# Reshaping a nanobody against a Cro/C1-type HTH protein

The target was a bacterial Cro/C1-type HTH domain-containing protein.

Target sequence: MSKTHNNIGSDFEAFLEEEGILAECQTEAIKRVLAFQIEQAMKKQGLTKSAMAKKMSTSRSSLDRLLSPGKSVTLNTISQAASALGGRLEMNLILPESG

Starting nanobody, numbered sequentially: EVQLVESGGGVVQPGGSLRLSCAASGFTISTYYMYWYRQAAGIERELIASINRGGGITYVDSVKGRFTISRDNSENTMYLQMNSLRAEDTGLYYCARTSYPSPFPLFIVFPDDLYWGQGTLVTVSS

A model of the two together, with the target as the first chain:
């Protein structure tokens, strides 16, 4: 059952711990998490930035903005990157509970 | 220790129904994104249904209207009700969860980073 031999989430877990995690994340932290996830997936798949931009059907400059801290990106660009890497973009709106 | 144990697979005739269970231990299923995937012989695992923390549900087109994902938080178990089964539904069915609780409003899920169950076999044949 357990896939303990997979390094599932270990680098991601360390990154989240450093960024001060949970529902208190700011927009900038969300962007850094996405960029980190994309970079890690590119490394695992052996993709250069040039190959990744081609796989996404986007420009190298769009990819550079996606991977740069503090640069604005669209949801479409993020979704394209996730799809190109075999992942999917998940969105979850958490509303305050009454009481 | 985190465990996901699928059950409920079997042999069924076309048009038949099966209900799969994914019993979870070592974590609370309502705090994670949960998924059903299937794998036919010689093909990559295919996402078929998902349920997020807020209870939002997504299906792929091939199962929409025939399959229903649900969860029972008091039993810490996720279910997949499969109706109107077809030969093409034959395969090994896996439940999976994300590696972390999903506190972020936006994140990417990669199948290689999921915790997977061992799978339960569904065979649809006459």
């Amino acid at each position: 059952m357990s896939k303990t031999h997979n390094n599932i989430g270990s680098d991601f877990e360390a990154f989240l711990e450093e960024e001060g995690i949970l529902a208190e994340c700011q927009t900038e932290a969300i962007k850094r998490v996405l960029a980190f996830q994309i970079e890690q997936a590119m490394k695992k798949q052996g993709l250069t930035k040039s190959a990744m931009a081609k796989k996404m059907s986007t420009s190298r400059s769009s990819l550079d903005r996606l991977l740069s801290p503090g640069k604005s990106v669209t949801l479409n660009t993020i979704s394209q990157a996730a799809s190109a890497l075999g992942g999917r973009l998940e969105m979850n709106l958490i509303l305050p509970e009454s009481g | 220790e985190v465990q996901l144990v699928e059950s409920g697979g079997g042999v069924v005739q076309p048009g038949g129904s099966l209900r799969l269970s994914c019993a979870a231990s070592g974590f609370t299923i309502s705090t994670y994104y949960m998924y059903w995937y299937r794998q036919a012989a010689g093909i990559e695992r295919e996402l078929i249904a998902s349920i997020n923390r807020g209870g939002g549900i997504t299906y792929v087109d091939s199962v929409k209207g025939r399959f229903t994902i649900s969860r029972d938080n008091s039993e810490n178990t996720m279910y997949l009700q499969m109706n109107s089964l077809r030969a093409e539904d034959t395969g090994l069915y896996y439940c999976a969860r994300t590696s972390y609780p999903s506190p972020f409003p936006l994140f990417i899920v990669f199948p290689d980073d999921l915790y997977w169950g061992q799978g339960t076999l569904v065979t649809v044949s006459s």

All structures and binding effects described here were computed rather than measured.

## Trial 1

The first replacement was valine 109 to tyrosine, in the binder's CDR3 loop. Val109 shared a backbone hydrogen bond with target Arg88 and rested against Glu90.

The change was predicted to impair binding. No reliable pose emerged, though a bulky ring may fit poorly beside this target strand.

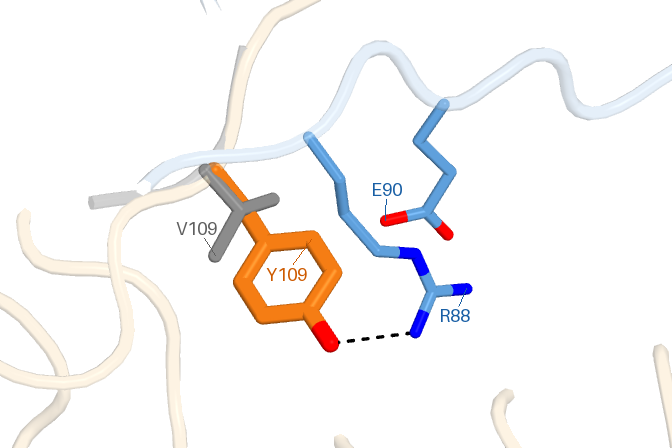
Valine 109 to tyrosine, with the old side chain gray, the new one orange, and target Arg88 and Glu90 blue. Here and below, any dashes link polar atoms that lie close in one sampled model; the text follows the consensus of the predictions, so the two can differ.

## Trial 2

Phenylalanine 107 to asparagine altered a CDR3 residue that lay against target Glu90 and paired with its backbone.

This was predicted to impair binding, and left the pose uncertain. Asparagine favors strands less than phenylalanine does, which may have undermined the pairing.

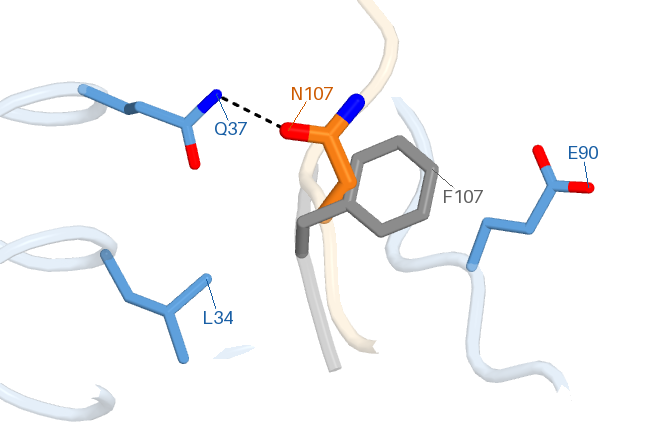
Phenylalanine 107 to asparagine, with target Leu34, Gln37 and Glu90.

## Trial 3

CDR3 received proline 101 to tyrosine and proline 103 to arginine. Pro101 had no consistent contact, while Pro103 grazed target Ile94.

The pair was predicted to improve binding, making this design the incumbent, the base for further replacements. Tyr101 settled against target Val33, Phe36 and Gln37, whereas Arg103 only brushed Asn92. Binder Tyr33 and Ser102 also gained hydrogen bonds. Covering a largely hydrophobic helix face with a ring plausibly helped, though neither replacement was tested alone.

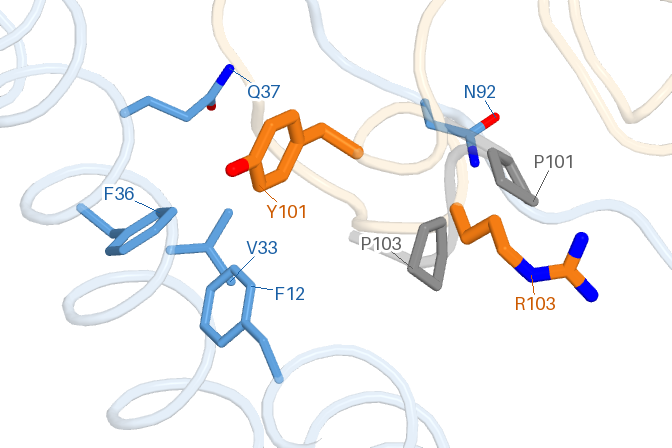
Proline 101 to tyrosine and proline 103 to arginine, with the old binder overlaid on the new pose, near target Val33, Phe36, Gln37 and Asn92.

## Trial 4

Tyrosine 100 to valine came with proline 111 to glycine, both in CDR3. Tyr100 had no stable target partner, and Pro111 skimmed target Gly86.

Together they were predicted to impair binding. Neither new residue held a contact, and binder Tyr35 lost its hydrogen bond to target Glu90. The originals may have supported the loop's shape.

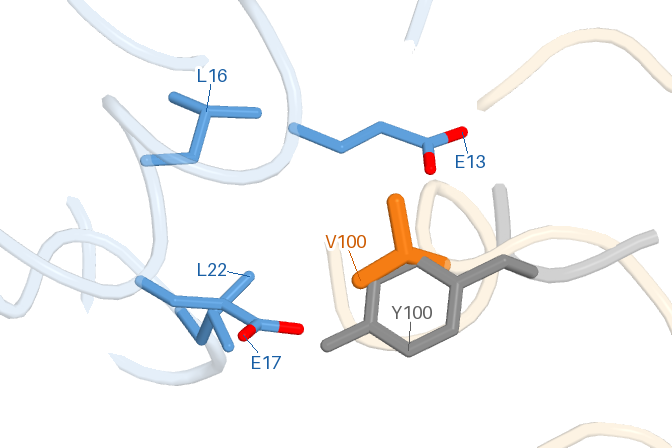
Tyrosine 100 to valine, with target Glu13, Leu16, Glu17 and Leu22.

## Trial 5

This trial changed CDR3 phenylalanines 107 and 110 to methionine. Phe107 lay along target Glu90, and Phe110 covered Ala41, Leu85 and Gly87.

The prediction was for impaired binding. Met107 kept the backbone bond but lost its packing, while Met110 traded target Ala41 for Gly86. Flexible chains may cover these surfaces less well than flat rings.

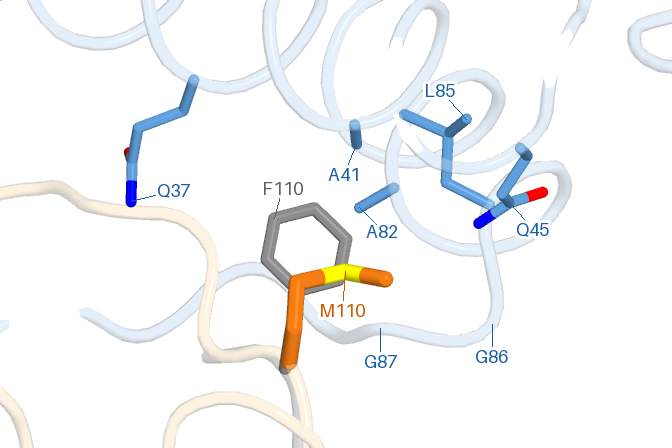
Phenylalanine 110 to methionine, with target Ala41, Leu85, Gly86 and Gly87.

## Trial 6

Next in CDR3 came isoleucine 108 to phenylalanine and aspartate 113 to glutamate. Ile108 nestled among target Leu34, Gln37, Ile38, Ala82 and Gly87, and Asp113 formed a salt bridge with target Lys44.

Predicted binding was essentially unchanged, so the incumbent stayed. Phe108 occupied much the same pocket, reaching target Ile78 and Leu89, and Glu113 kept the bridge. Both replacements apparently preserved the relevant chemistry.

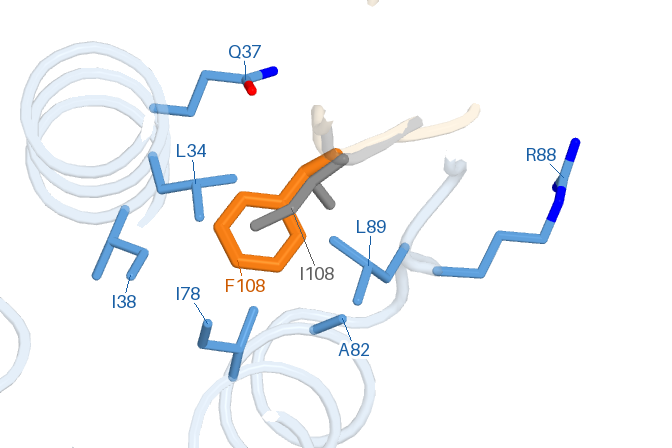
Isoleucine 108 to phenylalanine, with target Leu34, Ile38, Ile78 and Leu89.

## Trial 7

Leucine 106 to histidine accompanied isoleucine 108 to methionine. In CDR3, Leu106 touched target Ile30 and Met91, beside the pocket holding Ile108.

The combination was predicted to impair binding severely. There was no dependable pose to inspect, but placing polar histidine among hydrophobic side chains may have been costly.

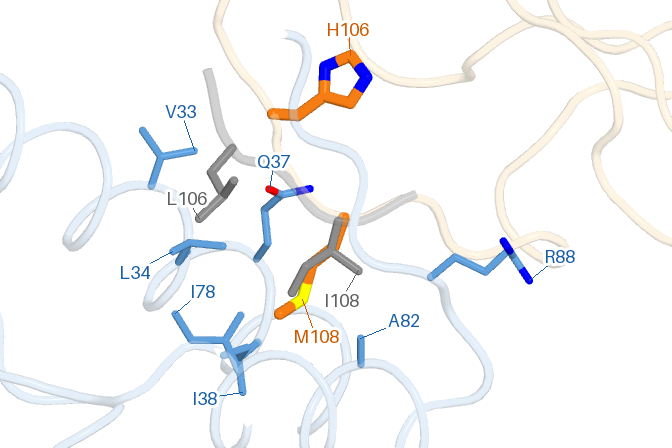
Leucine 106 to histidine and isoleucine 108 to methionine, with target Val33, Leu34, Gln37 and Ile38.

## Trial 8

Arginine 53 to glutamine, in CDR2, was paired with phenylalanine 104 to methionine, in CDR3. Arg53 just reached target Asn92, and Phe104 leaned on target Val33.

These replacements were predicted to improve binding and entered the incumbent. Gln53 hydrogen-bonded to target Asn92 and lay against Ile94, while Met104 spanned target Ile30 and Val33. Binder Asn52 gained a bond to Asn92 as binder Tyr33 lost its bonds to target Met91 and Asn92. A better polar match, a more adaptable hydrophobic chain, or both could explain the gain.

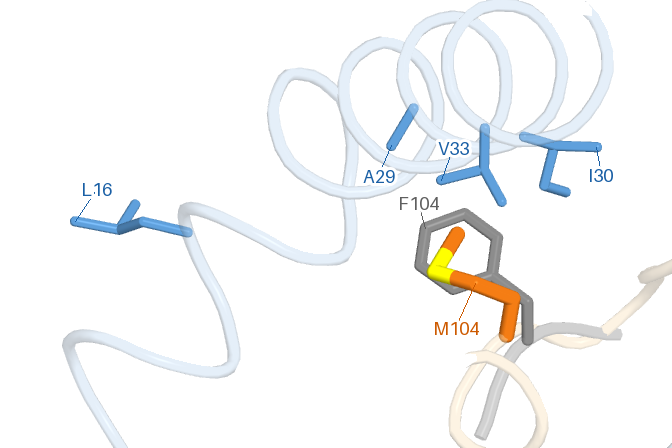
Phenylalanine 104 to methionine, with target Ala29, Ile30 and Val33.

## Trial 9

Tyrosine 101 to histidine was tried with leucine 106 to tyrosine. Tyr101 covered target Val33, Phe36 and Gln37, and Leu106 met target Ile30, Leu89 and Met91.

Predicted binding was sharply impaired. His101 held no lasting contact, and Tyr106 exchanged target Leu89 for Leu34. Uncovering the helix face probably contributed, and the larger residue at 106 may also have fitted poorly.

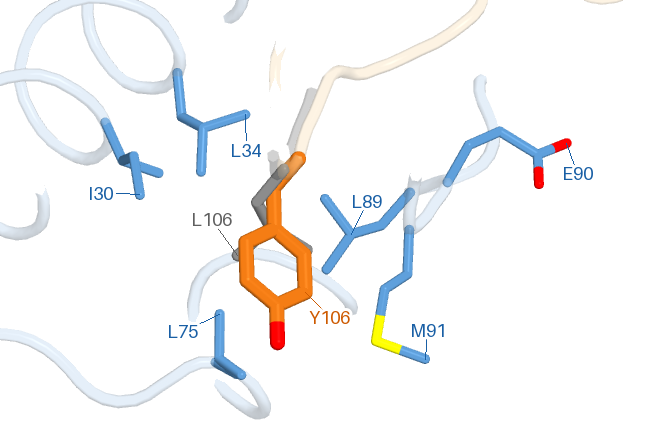
Leucine 106 to tyrosine, with target Ile30, Leu34, Leu89 and Met91.

## Trial 10

Glycine 54 to glutamate, in CDR2, came with methionine 104 to valine. Gly54 grazed target Ile94, while Met104 touched target Ile30 and Val33.

The pair was predicted to impair binding greatly. Val104 kept those partners and added target Ala29, and Glu54 remained peripheral. However, binder Tyr35 and Asn52 lost hydrogen bonds to target Glu90 and Asn92, suggesting a disturbed polar network.

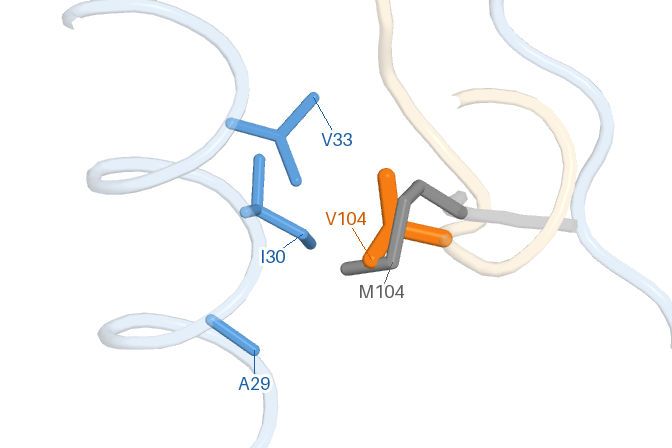
Methionine 104 to valine, with target Ala29, Ile30 and Val33.

## Trial 11

Threonine 98 to lysine changed a residue at the start of CDR3 with no regular target contact.

It was predicted to impair binding. Lys98 found no partner either, while binder Tyr101 lost packing and Ser102 lost its bond to target Asn92. The long, charged chain may have shifted the loop.

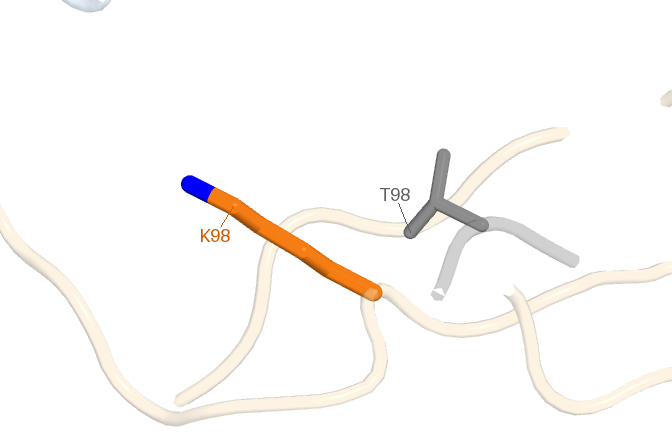
Threonine 98 to lysine, with no target residue near enough to draw.

## Trial 12

Glycine 54 to leucine was tested alone, where CDR2 brushed target Ile94.

Modelled binding was impaired. Leu54 pressed against Ile94, but binder Asn52 lost its bond to target Asn92. As glutamate here accompanied the same loss, this turn may depend on glycine's small size or backbone freedom.

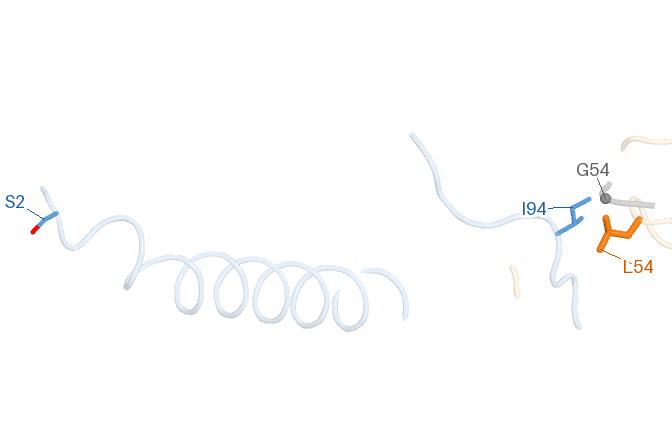
Glycine 54 to leucine, with target Ser2 and Ile94.

## Trial 13

Isoleucine 108 to methionine returned, now with aspartate 112 to threonine in CDR3. Ile108 filled its pocket, and Asp112 lightly touched target Lys44.

The two were predicted to impair binding. Met108 reached target Ile78 but stopped packing against Gln37 and Gly87, and Thr112 made no consistent contact. Either altered pocket fit or the loss of a negative charge near Lys44 could be responsible.

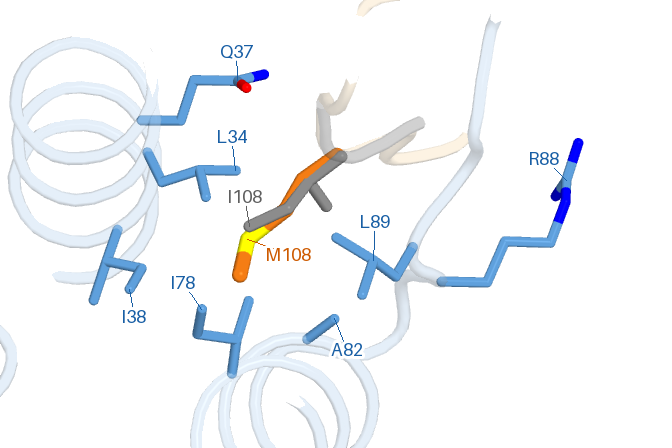
Isoleucine 108 to methionine, with target Leu34, Gln37, Ile38 and Ile78.

## Trial 14

In CDR1, tyrosine 33 to isoleucine replaced a ring lying against target Glu90 and Asn92.

This single replacement was predicted to improve binding and joined the incumbent. Ile33 kept only the Asn92 contact, while binder framework residue Leu47 met target Arg88. Tyr33 had already lost its hydrogen bonds to the target, so a smaller residue perhaps let the surfaces settle together.

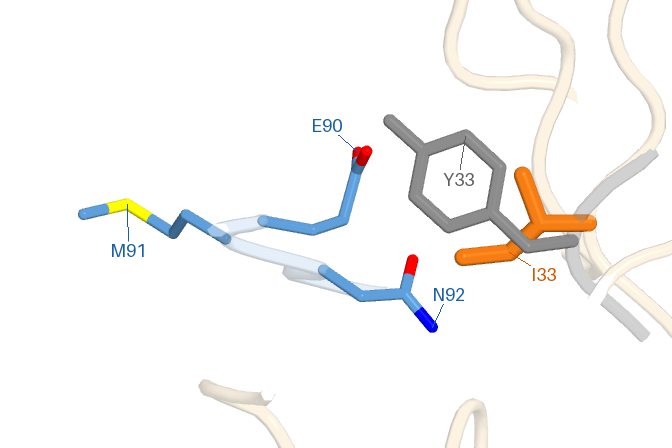
Tyrosine 33 to isoleucine, with target Glu90, Met91 and Asn92.

## Trial 15

Leucine 106 to isoleucine was combined with phenylalanine 107 to isoleucine. Leu106 contacted target Ile30, Leu89 and Met91, and Phe107 paired with target Glu90.

A large impairment of binding was predicted. Ile106 swapped target Ile30 for Leu34, and Ile107 kept the backbone bond but leaned on target Gln37. Branching close to the backbone at adjacent positions may have distorted the fit.

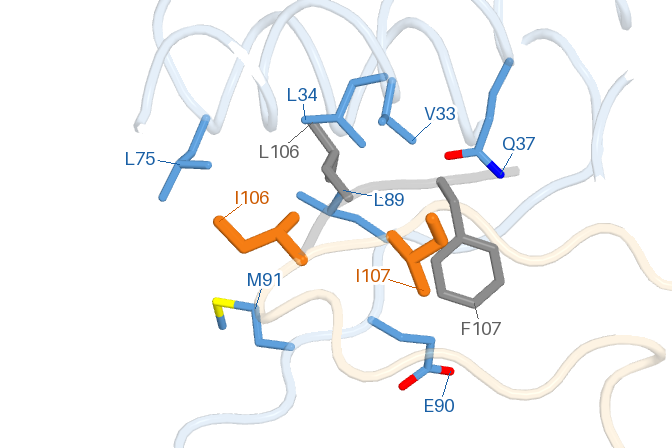
Leucine 106 and phenylalanine 107 to isoleucine, with the old binder overlaid on the new pose, near target Leu34, Gln37, Glu90 and Met91.

## Trial 16

CDR2 received glutamine 53 to valine and glycine 54 to valine. Gln53 bonded to target Asn92 and rested on Ile94, which Gly54 also skimmed.

These were predicted to impair binding strongly. Both valines made only glancing contacts. Valine lacks glutamine's hydrogen-bonding amide and glycine's flexibility, and either loss could have mattered.

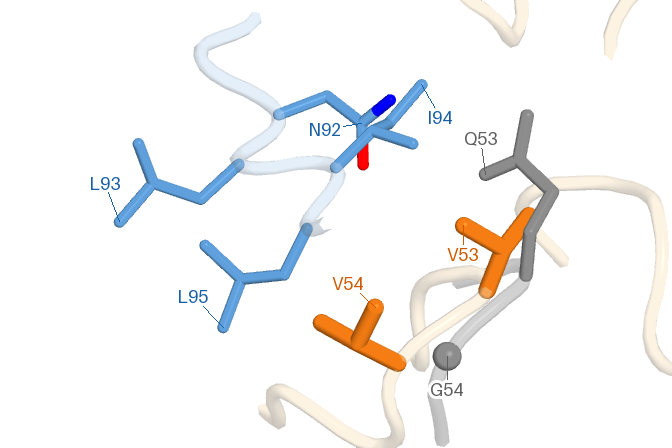
Glutamine 53 and glycine 54 to valine, with target Asn92, Leu93, Ile94 and Leu95.

## Trial 17

Methionine 104 to tyrosine went with isoleucine 108 to glutamine. Met104 lay across target Ala29, Ile30 and Val33, and Ile108 sat in the pocket around target Ile38.

Binding was predicted to be badly impaired, and no trustworthy pose resulted. Burying an amide in a hydrophobic pocket is a plausible cause, as is restoring a ring at 104.

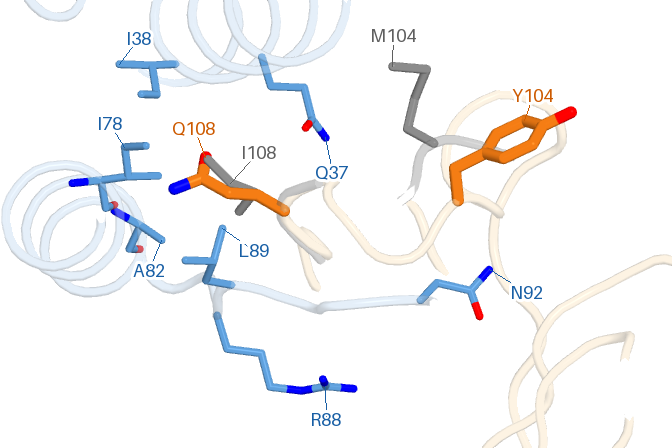
Isoleucine 108 to glutamine and methionine 104 to tyrosine, overlaid on the earlier design's pose, with target Gln37, Ile38, Ala82 and Asn92.

## Trial 18

Isoleucine 33 to tyrosine was tried with isoleucine 108 to leucine. Ile33 touched target Asn92, and Ile108's partners included target Ala82 and Gly87.

The pair was predicted to impair binding. Leu108 lost those two partners and gained target Leu89, while Tyr33 bonded to the backbone of target Met91. Undoing trial 14 might explain the decline, leaving leucine's effect unclear.

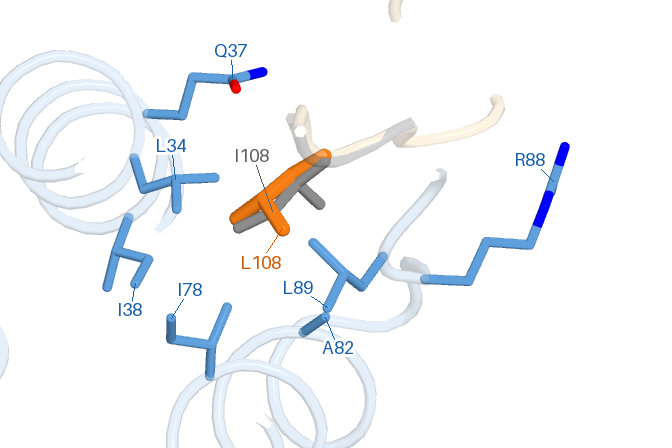
Isoleucine 108 to leucine, with target Leu34, Ile38, Ala82 and Leu89.

## Trial 19

Threonine 31 to serine trimmed a CDR1 residue with no persistent target contact.

Predicted binding stayed about the same, and the incumbent was retained. Binder Leu47 slipped off target Arg88, but Ser31 also lacked a partner, which probably explains the tolerance.

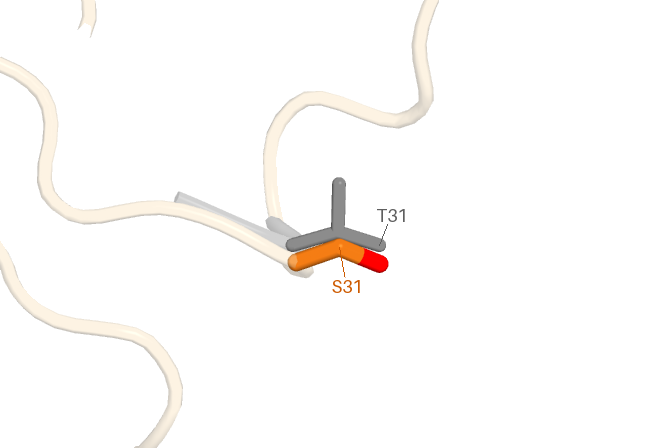
Threonine 31 to serine, with no target residue near enough to draw.

## The resulting design

The best design came from trial 14 and was predicted to bind far better than the start, with a confidently modelled interface. It carried tyrosine 33 to isoleucine, arginine 53 to glutamine, proline 101 to tyrosine, proline 103 to arginine and phenylalanine 104 to methionine.

Final sequence: EVQLVESGGGVVQPGGSLRLSCAASGFTISTYIMYWYRQAAGIERELIASINQGGGITYVDSVKGRFTISRDNSENTMYLQMNSLRAEDTGLYYCARTSYYSRMPLFIVFPDDLYWGQGTLVTVSS

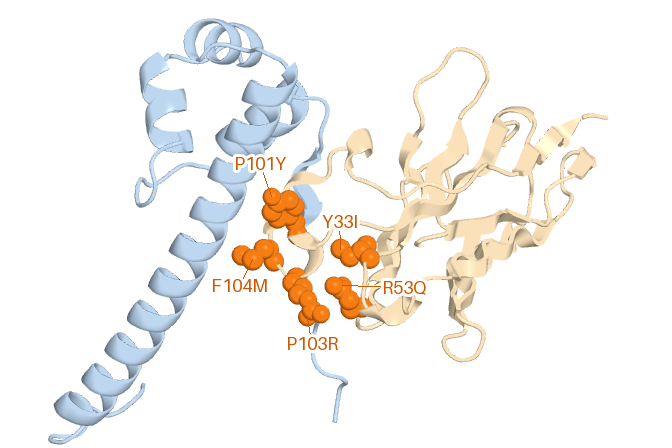
The final complex, with the target pale blue, the binder pale orange and the changed side chains as orange spheres.

## What this target wants

The predictions favored a CDR3 that paired its backbone with the target, through binder Pro105, Phe107 and Val109 opposite target Asn92, Glu90 and Arg88. Hydrophobic side chains carried the surrounding packing: rings at binder 101, 107 and 110, methionine at 104, leucine at 106 and compact valine at 109. Isoleucine suited 108, where phenylalanine also appeared tolerable.

Beside that core, they favored binder Asn52 and Gln53 bonding to target Asn92, with isoleucine rather than tyrosine at binder 33. Binder Tyr35 and Tyr37 supplied hydrogen bonds to target Glu90 and Arg88.

They disfavored designs with polar residues at binder 106 to 108, lysine at 98 or any tested replacement of Gly54, although much of this evidence came from paired changes. Extra packing was no guarantee of better predicted binding, especially when nearby hydrogen bonds were lost.